The target is an Rrf2 family transcriptional regulator from a Thermotogota bacterium.

Target sequence: MGLTLKSGYGLRALVELAKAQESGHPKLSVKEILERQEMPKDFLEKILGELRQAGIVETVRGRHGGYRLAMPASKVTVKSVIDALETPMRVLSCIINQDCPRFGDCAVKYVWYKVNDAITRELADMTLKDLVEIESRLKTSRDLKGLMEMKEV

Starting binder sequence: HSKDEEDMAMIKMALRRMAARLERLRARVRQLRREGDKEGAARVHKQFKELRNHRIIHQIVLDNIWQRVNQ

Modelled complex:
């Protein structure tokens, strides 16, 4: 499974829209999303355009414009978001093991394929609503809190 | 109970390897910046961010499975 910067930014933007939907204020402008999630503006606009083309978000007319989820967050799977933003998934083992000095280690590749299958199965059943709940539950977790804040090198 | 536990074990192993790789990528970015190699630093920084995204998703999936097993 190959998660690019595009998919990562897309999921972060969609979580903000899902939170907005749950709060009863389902629309966020590009500016409001950028206030909550740091990313290049032009990149976010491209991502939202692709998500709109896929039917995951819709534009909201009005004086300020904006985006909202086109369906309940509980109906949007994480896998569907990745599929809308990515071409065929790349094998994770190639990303992690690119520095390996020995070629052709099929046993190591087999383990990574099994991990990829487990992740894909879970993401096909996981929704944006689940991500909002997981984020809320893990805010006290050292691992996720640091990762979700996207601290720079 | 057996499939979920097997999946968790494999994901935990993957997370450990990703954490180690992320630290090496972070160190490499810092090294390249000190050497003035801005293009190399940007390339490795992109790899770092992409692998960090993988780690985040794996952690989220692990938490989701853990919650299901420990309800």
């Amino acid at each position: 499974m190959g998660l690019t910067l595009k998919s990562g930014y897309g999921l972060r933007a969609l979580v903000e829209l899902a939170k907005a939907q749950e709060s009863g204020h389902p629309k966020l402008s590009v500016k409001e999303i950028l206030e909550r999630q740091e990313m290049p503006k032009d990149f976010l606009e491209k991502i939202l355009g692709e998500l709109r083309q896929a039917g995951i978000v819709e534009t909201v007319r009005g004086r300020h414009g904006g985006y909202r989820l086109a369906m309940p967050a509980s109906k949007v799977t994480v896998k569907s978001v990745i599929d809308a933003l990515e071409t065929p998934m790349r094998v994770l083992s190639c990303i992690i093991n690119q520095d390996c000095p020995r070629f052709g280690d099929c046993a190591v590749k087999y383990v990574w394929y099994k991990v990829n299958d487990a992740i894909t199965r879970e993401l096909a059943d996981m929704t944006l609503k689940d991500l909002v709940e997981i984020e809320s539950r893990l805010k006290t977790s050292r691992d996720l809190k640091g990762l979700m804040e996207m601290k720079e090198v | 109970h057996s499939k979920d536990e097997e999946d968790m074990a494999m994901i935990k192993m993957a997370l450990r390897r990703m954490a180690a790789r992320l630290e090496r990528l972070r160190a490499r970015v810092r090294q390249l910046r000190r050497e003035g190699d801005k293009e190399g630093a940007a390339r490795v920084h992109k790899q770092f961010k992409e692998l960090r995204n993988h780690r985040i998703i794996h952690q989220i999936v692990l938490d989701n499975i853990w919650q299901r097993v420990n309800q």

All structures and binding effects described here were computed rather than measured, and experiments might show otherwise.

## A14L

Binder A14, on the first helix, lay against target W112 and V115. Replacing it with leucine was predicted to destabilize the complex severely, and the starting design remained the running best. The mutant could not be placed reliably on the target. Alanine probably allowed the helix to sit close to these hydrophobic residues, in a space too tight for leucine.

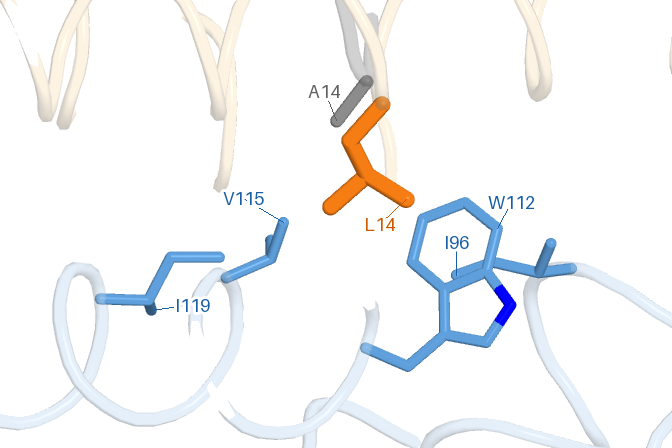
A14L near target W112 and V115, with the old side chain in gray, the new one in orange and target residues in blue. In every panel, a dashed line is a polar contact in that particular model; the description keeps to bonds found in a majority of the models.

## K49L and H54R

On the binder's second helix, K49 touched target L5, while H54 contacted target G2, L3 and L92 and hydrogen-bonded to the L3 backbone. Together, the mutations were predicted to destabilize the complex strongly, and neither was kept. No dependable binding mode emerged. A long, charged arginine may have fitted poorly between the target leucines, but its effect could not be separated from that of K49L.

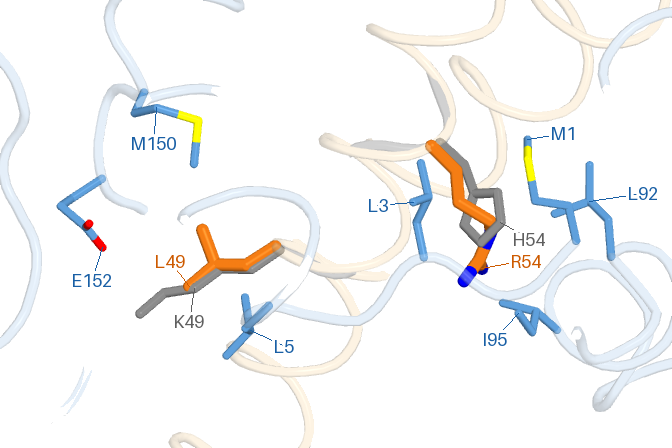
H54R and K49L overlaid on the earlier pose, with target L3, L5 and L92.

## H58R

Binder H58, a turn further along the second helix, rested on target I119. A large destabilization was predicted for the arginine mutant, which was discarded. Its position on the target was uncertain. The likely cause was the introduction of a full positive charge against a hydrophobic surface, where it would lose contact with water without gaining an acidic partner.

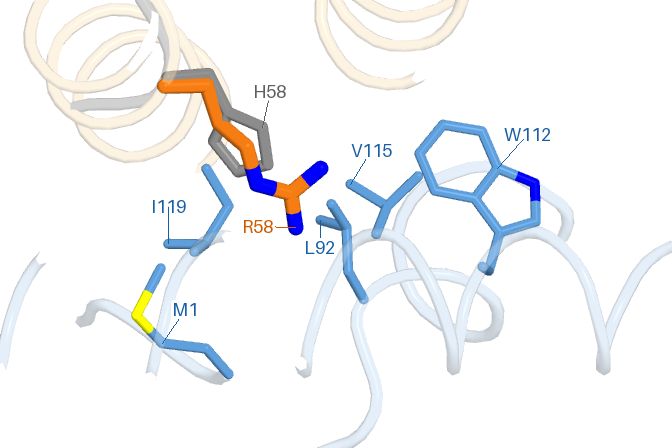
H58R overlaid on the earlier pose, with target L92, V115 and I119.

## K49R and I57M

This mutant altered two second-helix residues: K49, next to target L5, and I57, which contacted target L3 and L123. The complex was predicted to be far less stable, so the running best was unchanged. No reliable bound structure was obtained. Although both mutations were chemically conservative, flexible methionine may have filled the site less well than branched isoleucine. Losing K49, as in the previous double mutant, could also have been responsible.

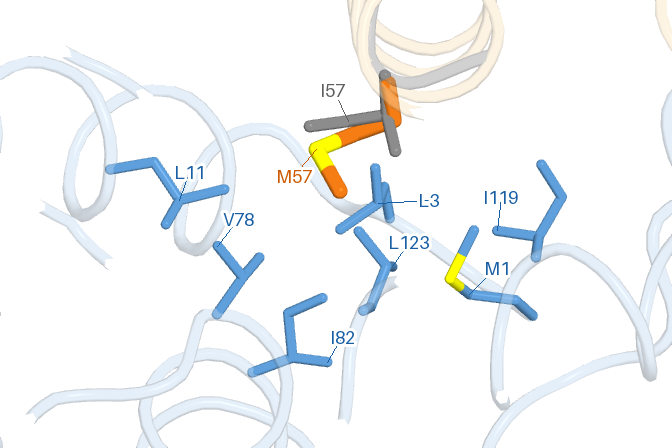
I57M overlaid on the earlier pose, with target L3, L11, I119 and L123.

## R21M and R52K

Binder R21, on the first helix, formed a salt bridge with target D99. R52, on the second, touched target M150 and hydrogen-bonded to the backbone of target K151. The pair of mutations left predicted stability about the same and was not adopted. M21 traded the salt bridge for contact with target I96, while K52 kept the hydrogen bond but lost M150. Either the lost interactions contributed little or the new contact offset them.

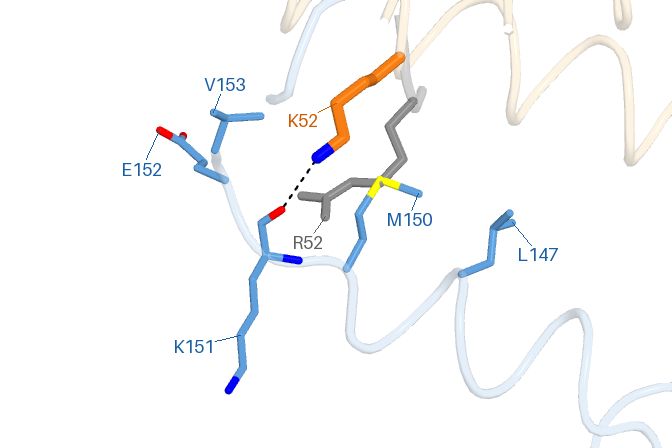
R52K with target M150, K151 and E152.

## N64R

Binder N64, toward the end of the second helix, lay against target M126. Arginine here was predicted to stabilize the complex, and this mutant became the running best. R64 retained the M126 contact and added salt bridges to target E122 and D130. Elsewhere, binder D7 no longer sat close to the like charge of E122. Arginine probably suited the site because its aliphatic stem could cover the methionine while its charged tip reached carboxylates beyond the range of asparagine.

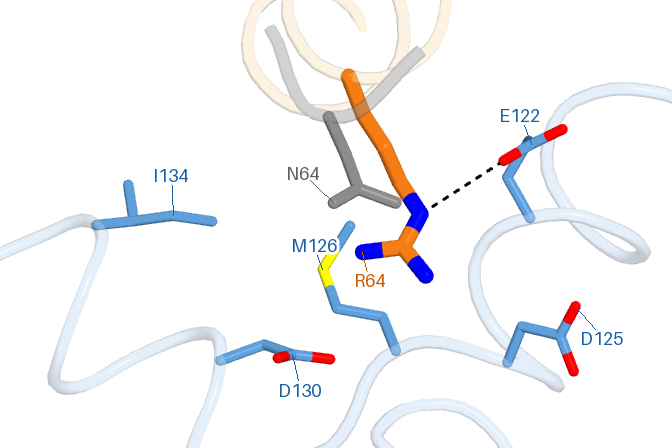
N64R with target E122, M126 and D130.

## H54Q

In the running best, binder H54 sat against target L3 and L92. Glutamine made no appreciable difference to predicted stability, and histidine was retained. Q54 contacted the same leucines, and neighboring binder N53 gained contact with L3. The ring therefore seemed dispensable when replaced by a neutral side chain of similar length.

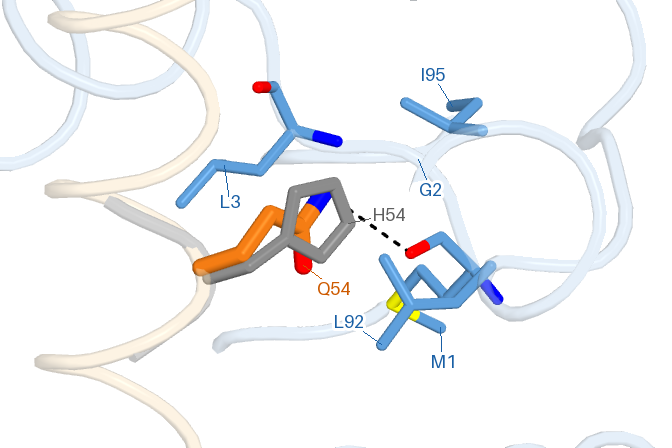
H54Q with target G2, L3 and L92.

## I56V

Binder I56, on the second helix, touched L147 near the target's C-terminus. Shortening it to valine was predicted neither to stabilize nor to destabilize the complex, and the mutation was dropped. V56 contacted the adjacent target residue, M148, instead. One nonpolar contact apparently substituted for the other.

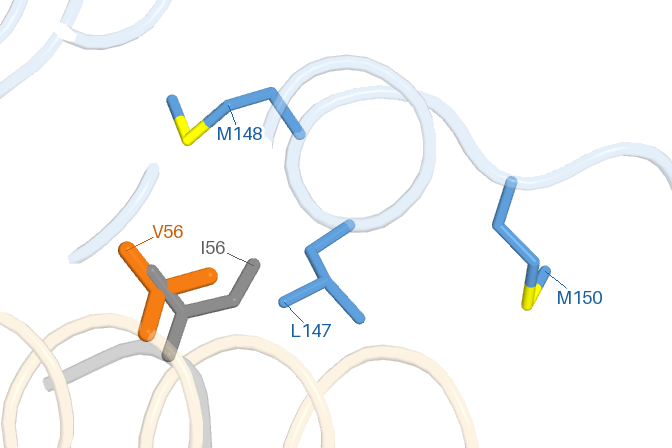
I56V with target L147, M148 and M150.

## D63A

Binder D63, also on the second helix, formed a salt bridge with target R137. Predicted stability was essentially unchanged with alanine, and the running best stood. A63 only grazed target I134, L144 and M148, but binder Q59, I60 and L62 gained contacts with target M148, L131 and L147, respectively. The salt bridge may have been worth little, or these contacts may have compensated for it.

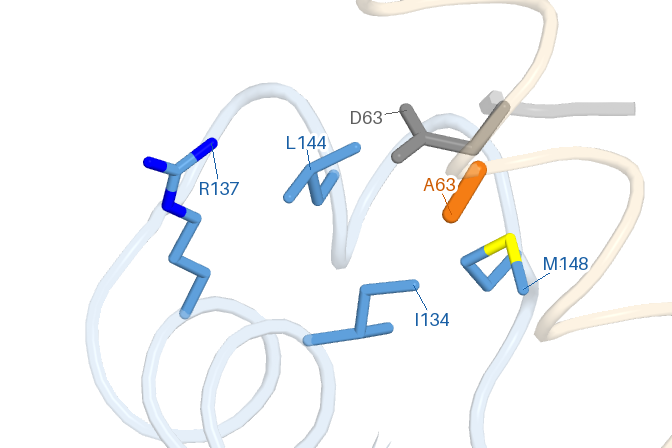
D63A with target I134, R137, L144 and M148.

## V61I

Binder V61 pointed from the second helix toward target I119, E122 and L123. Isoleucine was predicted to destabilize the complex and was not kept. I61 touched the same residues, while the salt bridge between binder D63 and target R137 disappeared. Since D63A had removed that bridge without a net penalty, crowding by the extra methyl group was a more plausible cause, although the contacts did not show it directly.

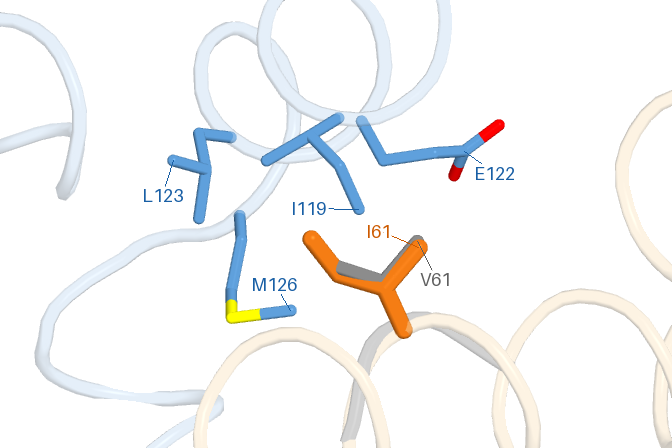
V61I with target I119, E122, L123 and M126.

## R21E and R64D

Both mutations replaced a binder arginine with an acid. R21 had no persistent target contact in the running best, whereas R64 bridged target E122 and D130 and covered M126. The mutant was predicted to destabilize the complex greatly and was set aside. It had no well-defined placement on the target. Aspartate at position 64 would have turned attraction to the acidic patch into repulsion, which was the likeliest explanation, though R21E may have contributed.

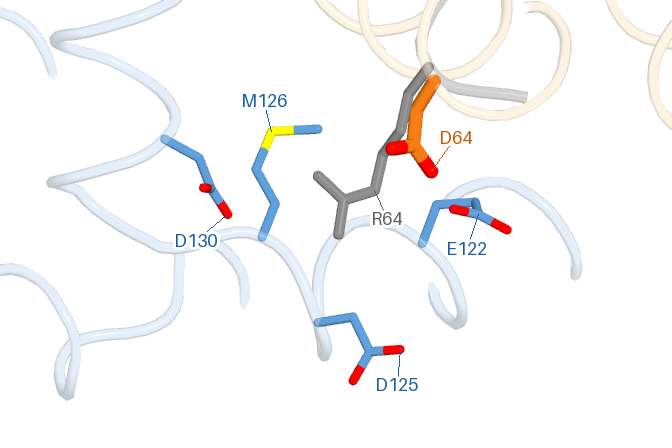
R64D overlaid on the earlier pose, with target E122, D125, M126 and D130.

## Q47L and R64Y

Binder Q47, on the second helix, made no lasting contact with the target, while R64 engaged target E122, M126 and D130. Predicted stability fell sharply when both were mutated, leaving the running best in place. The bound arrangement could not be determined with confidence. Tyrosine could not form the salt bridges, and its rigid ring may have been harder to accommodate than the original asparagine. An effect of Q47L was not excluded.

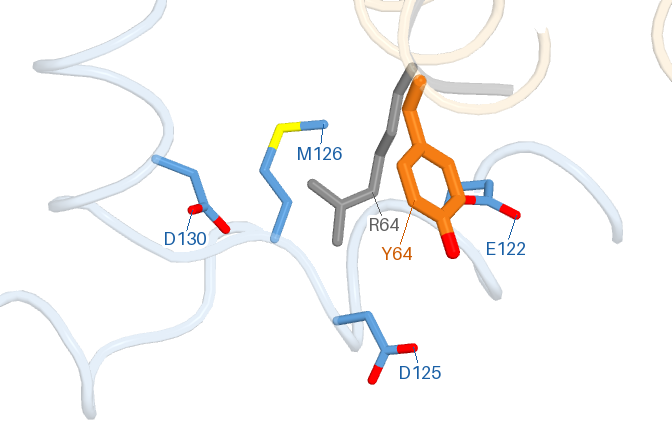
R64Y overlaid on the earlier pose, with target E122, D125, M126 and D130.

## E6R and R21S

On the binder's first helix, E6 made only marginal contact with target K114, and R21 had no steady partner. These mutations had little net effect on predicted stability and were not carried forward. R6 found no consistent contact, while S21 hydrogen-bonded to the backbone of target I96. Both positions appeared to be peripheral and tolerant of a change in charge.

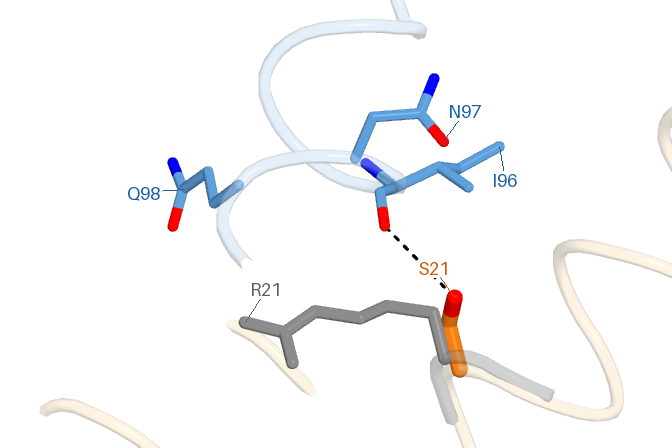
R21S with target I96, N97 and Q98.

## M10G and N53F

Binder M10, on the first helix, lay against target K114, and N53, on the second, only brushed target L3, T4, L5 and G8. The combination was predicted to stabilize the complex and became the running best, with R64 retained.

F53 settled against target L3, S7, G8, L11 and M148, whereas G10 made only slight contact with target V115. Contact between binder A14 and V115 was lost, as was the bridge from binder D63 to target R137. The phenyl ring probably filled a largely nonpolar recess that asparagine had left open, but neither mutation was tested alone, so the gain belonged to the pair.

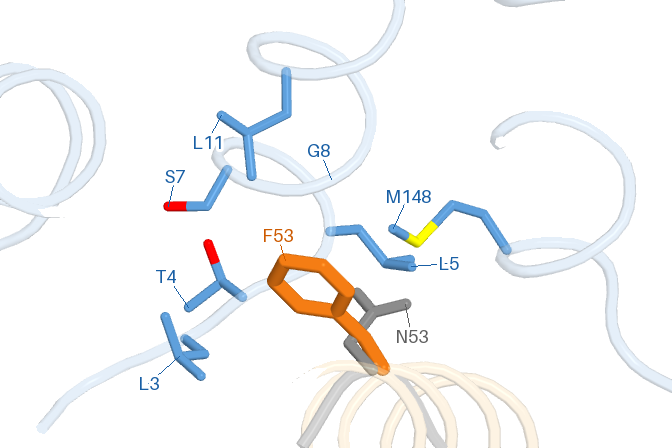
N53F with target L3, S7, G8, L11 and M148.

## H58F

Binder H58 now contacted target L92 and I119. With phenylalanine, the complex was predicted to be about as stable as before, so histidine stayed. F58 kept both contacts and added target V115. Binder E50 also gained a hydrogen bond to the target L5 backbone, R52 a salt bridge to target E152, and Q59 a contact with target L147. The contacts did not explain why these additions brought no benefit. Taken with H58R, the result suggested that the site accepted an uncharged ring much more readily than a long cation.

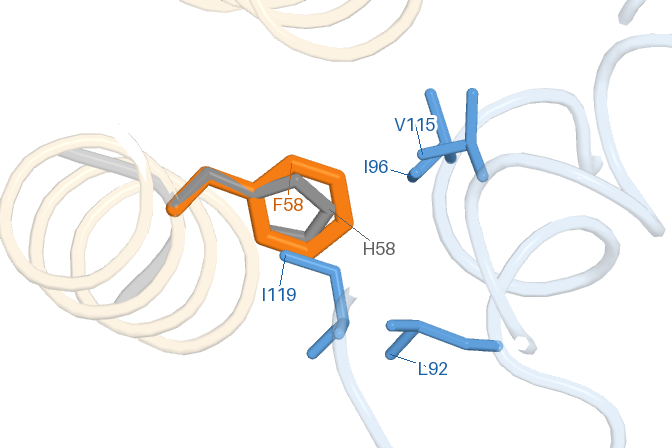
H58F with target L92, I96, V115 and I119.

## D63Y

By this stage, binder D63 had no stable partner on the target. Tyrosine produced no clear change in predicted stability and was not adopted. Y63 lay against target I134, R137, L144 and L147 and hydrogen-bonded to R137. The binder shifted, with its I60 reaching target L131 and its W66 reaching L147, while its R52 lost target M150. The gains may have been offset by this rearrangement.

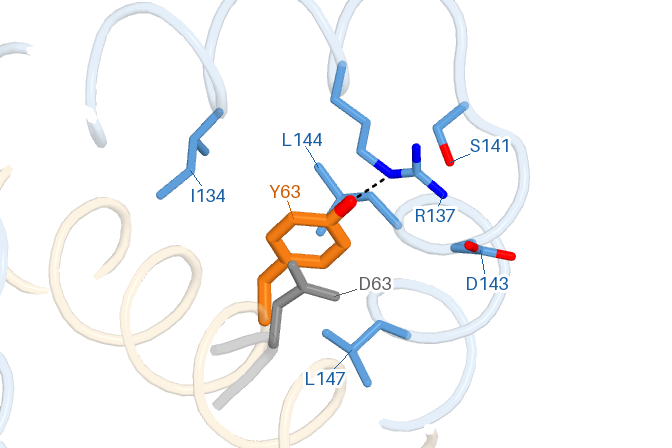
D63Y with target I134, R137, L144 and L147.

## R52K and R64Y

Binder R52 contacted target E149 and M150. R64 bridged target E122 and D130, touched M126 and hydrogen-bonded to the backbone of target D125. Mutating both was predicted to be strongly destabilizing, and the running best was kept. The mutant had no trustworthy bound structure. R52K had been tolerated alongside R21M, whereas both mutants carrying R64Y fared badly, which pointed to position 64 as the probable cause.

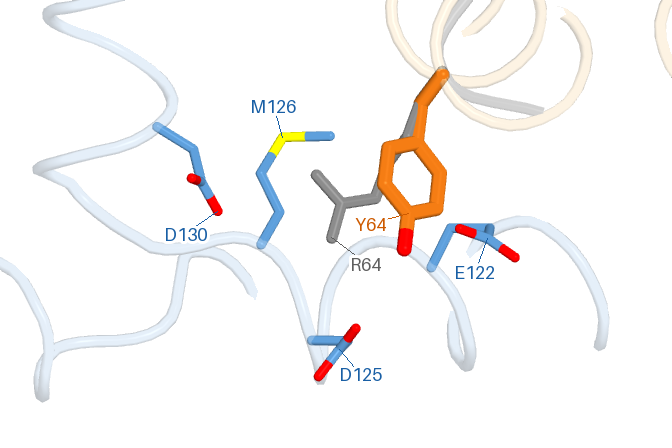
R64Y overlaid on the earlier pose, with target E122, D125, M126 and D130.

## L51I

Binder L51, on the second helix, lightly touched target I95 and I96. The isoleucine mutant matched the running best closely in predicted stability and did not replace it. I51 made no sustained target contact, suggesting that the leucine's contribution had been small.

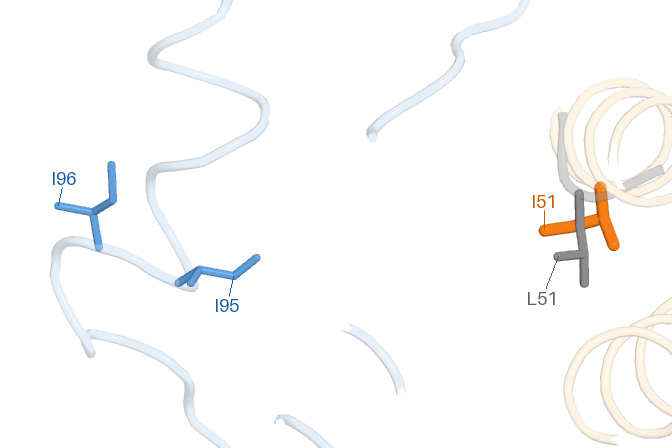
L51I with target I95 and I96.

## R26M

Binder R26, on the first helix, made glancing contact with the target's terminal residue, V153. Methionine was predicted to leave stability much as it was, and arginine was kept. M26 had no regular partner, and binder R52 lost its contact with target M150. Neither interaction at this edge of the interface appeared to matter much.

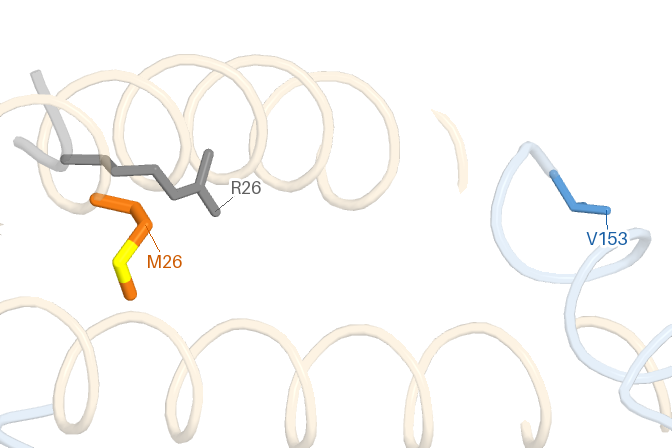
R26M with target V153.

## Final design and target preferences

The best design overall carried M10G, N53F and N64R and was predicted, with a confidently modelled interface, to form a more stable complex than the starting design.

Final binder sequence: HSKDEEDMAGIKMALRRMAARLERLRARVRQLRREGDKEGAARVHKQFKELRFHRIIHQIVLDRIWQRVNQ

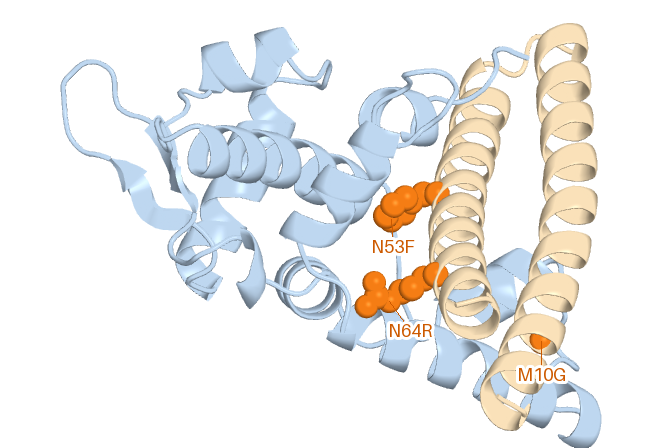
The final complex, with the target in pale blue, the binder in pale orange and side chains that differ from the start as orange spheres.

The predictions favor a binder that covers the target's hydrophobic surface closely and meets its acidic patch with positive charge. The clearest preference is for arginine at binder position 64, spanning target M126 to reach E122 and D130. Phenylalanine at 53, against target L3, L11 and M148, is also favored, although it was tested only with glycine at 10.

The central contacts favor modest size and no charge: alanine at binder position 14 beside target W112, valine at 61 against I119 and L123, histidine or glutamine at 54, and histidine or phenylalanine at 58. Binder I57 and K49 are best retained, though the evidence comes only from double mutants.

The predictions argue against enlarging positions 14 and 61, placing arginine at 58 and, less certainly, using arginine at 54 or aspartate or tyrosine at 64. Positions 6, 21, 26, 51, 52, 56 and 63 tolerated substitutions without predicted benefit, and the added contacts at 58 and 63 showed that touching more of the target did not by itself improve predicted stability.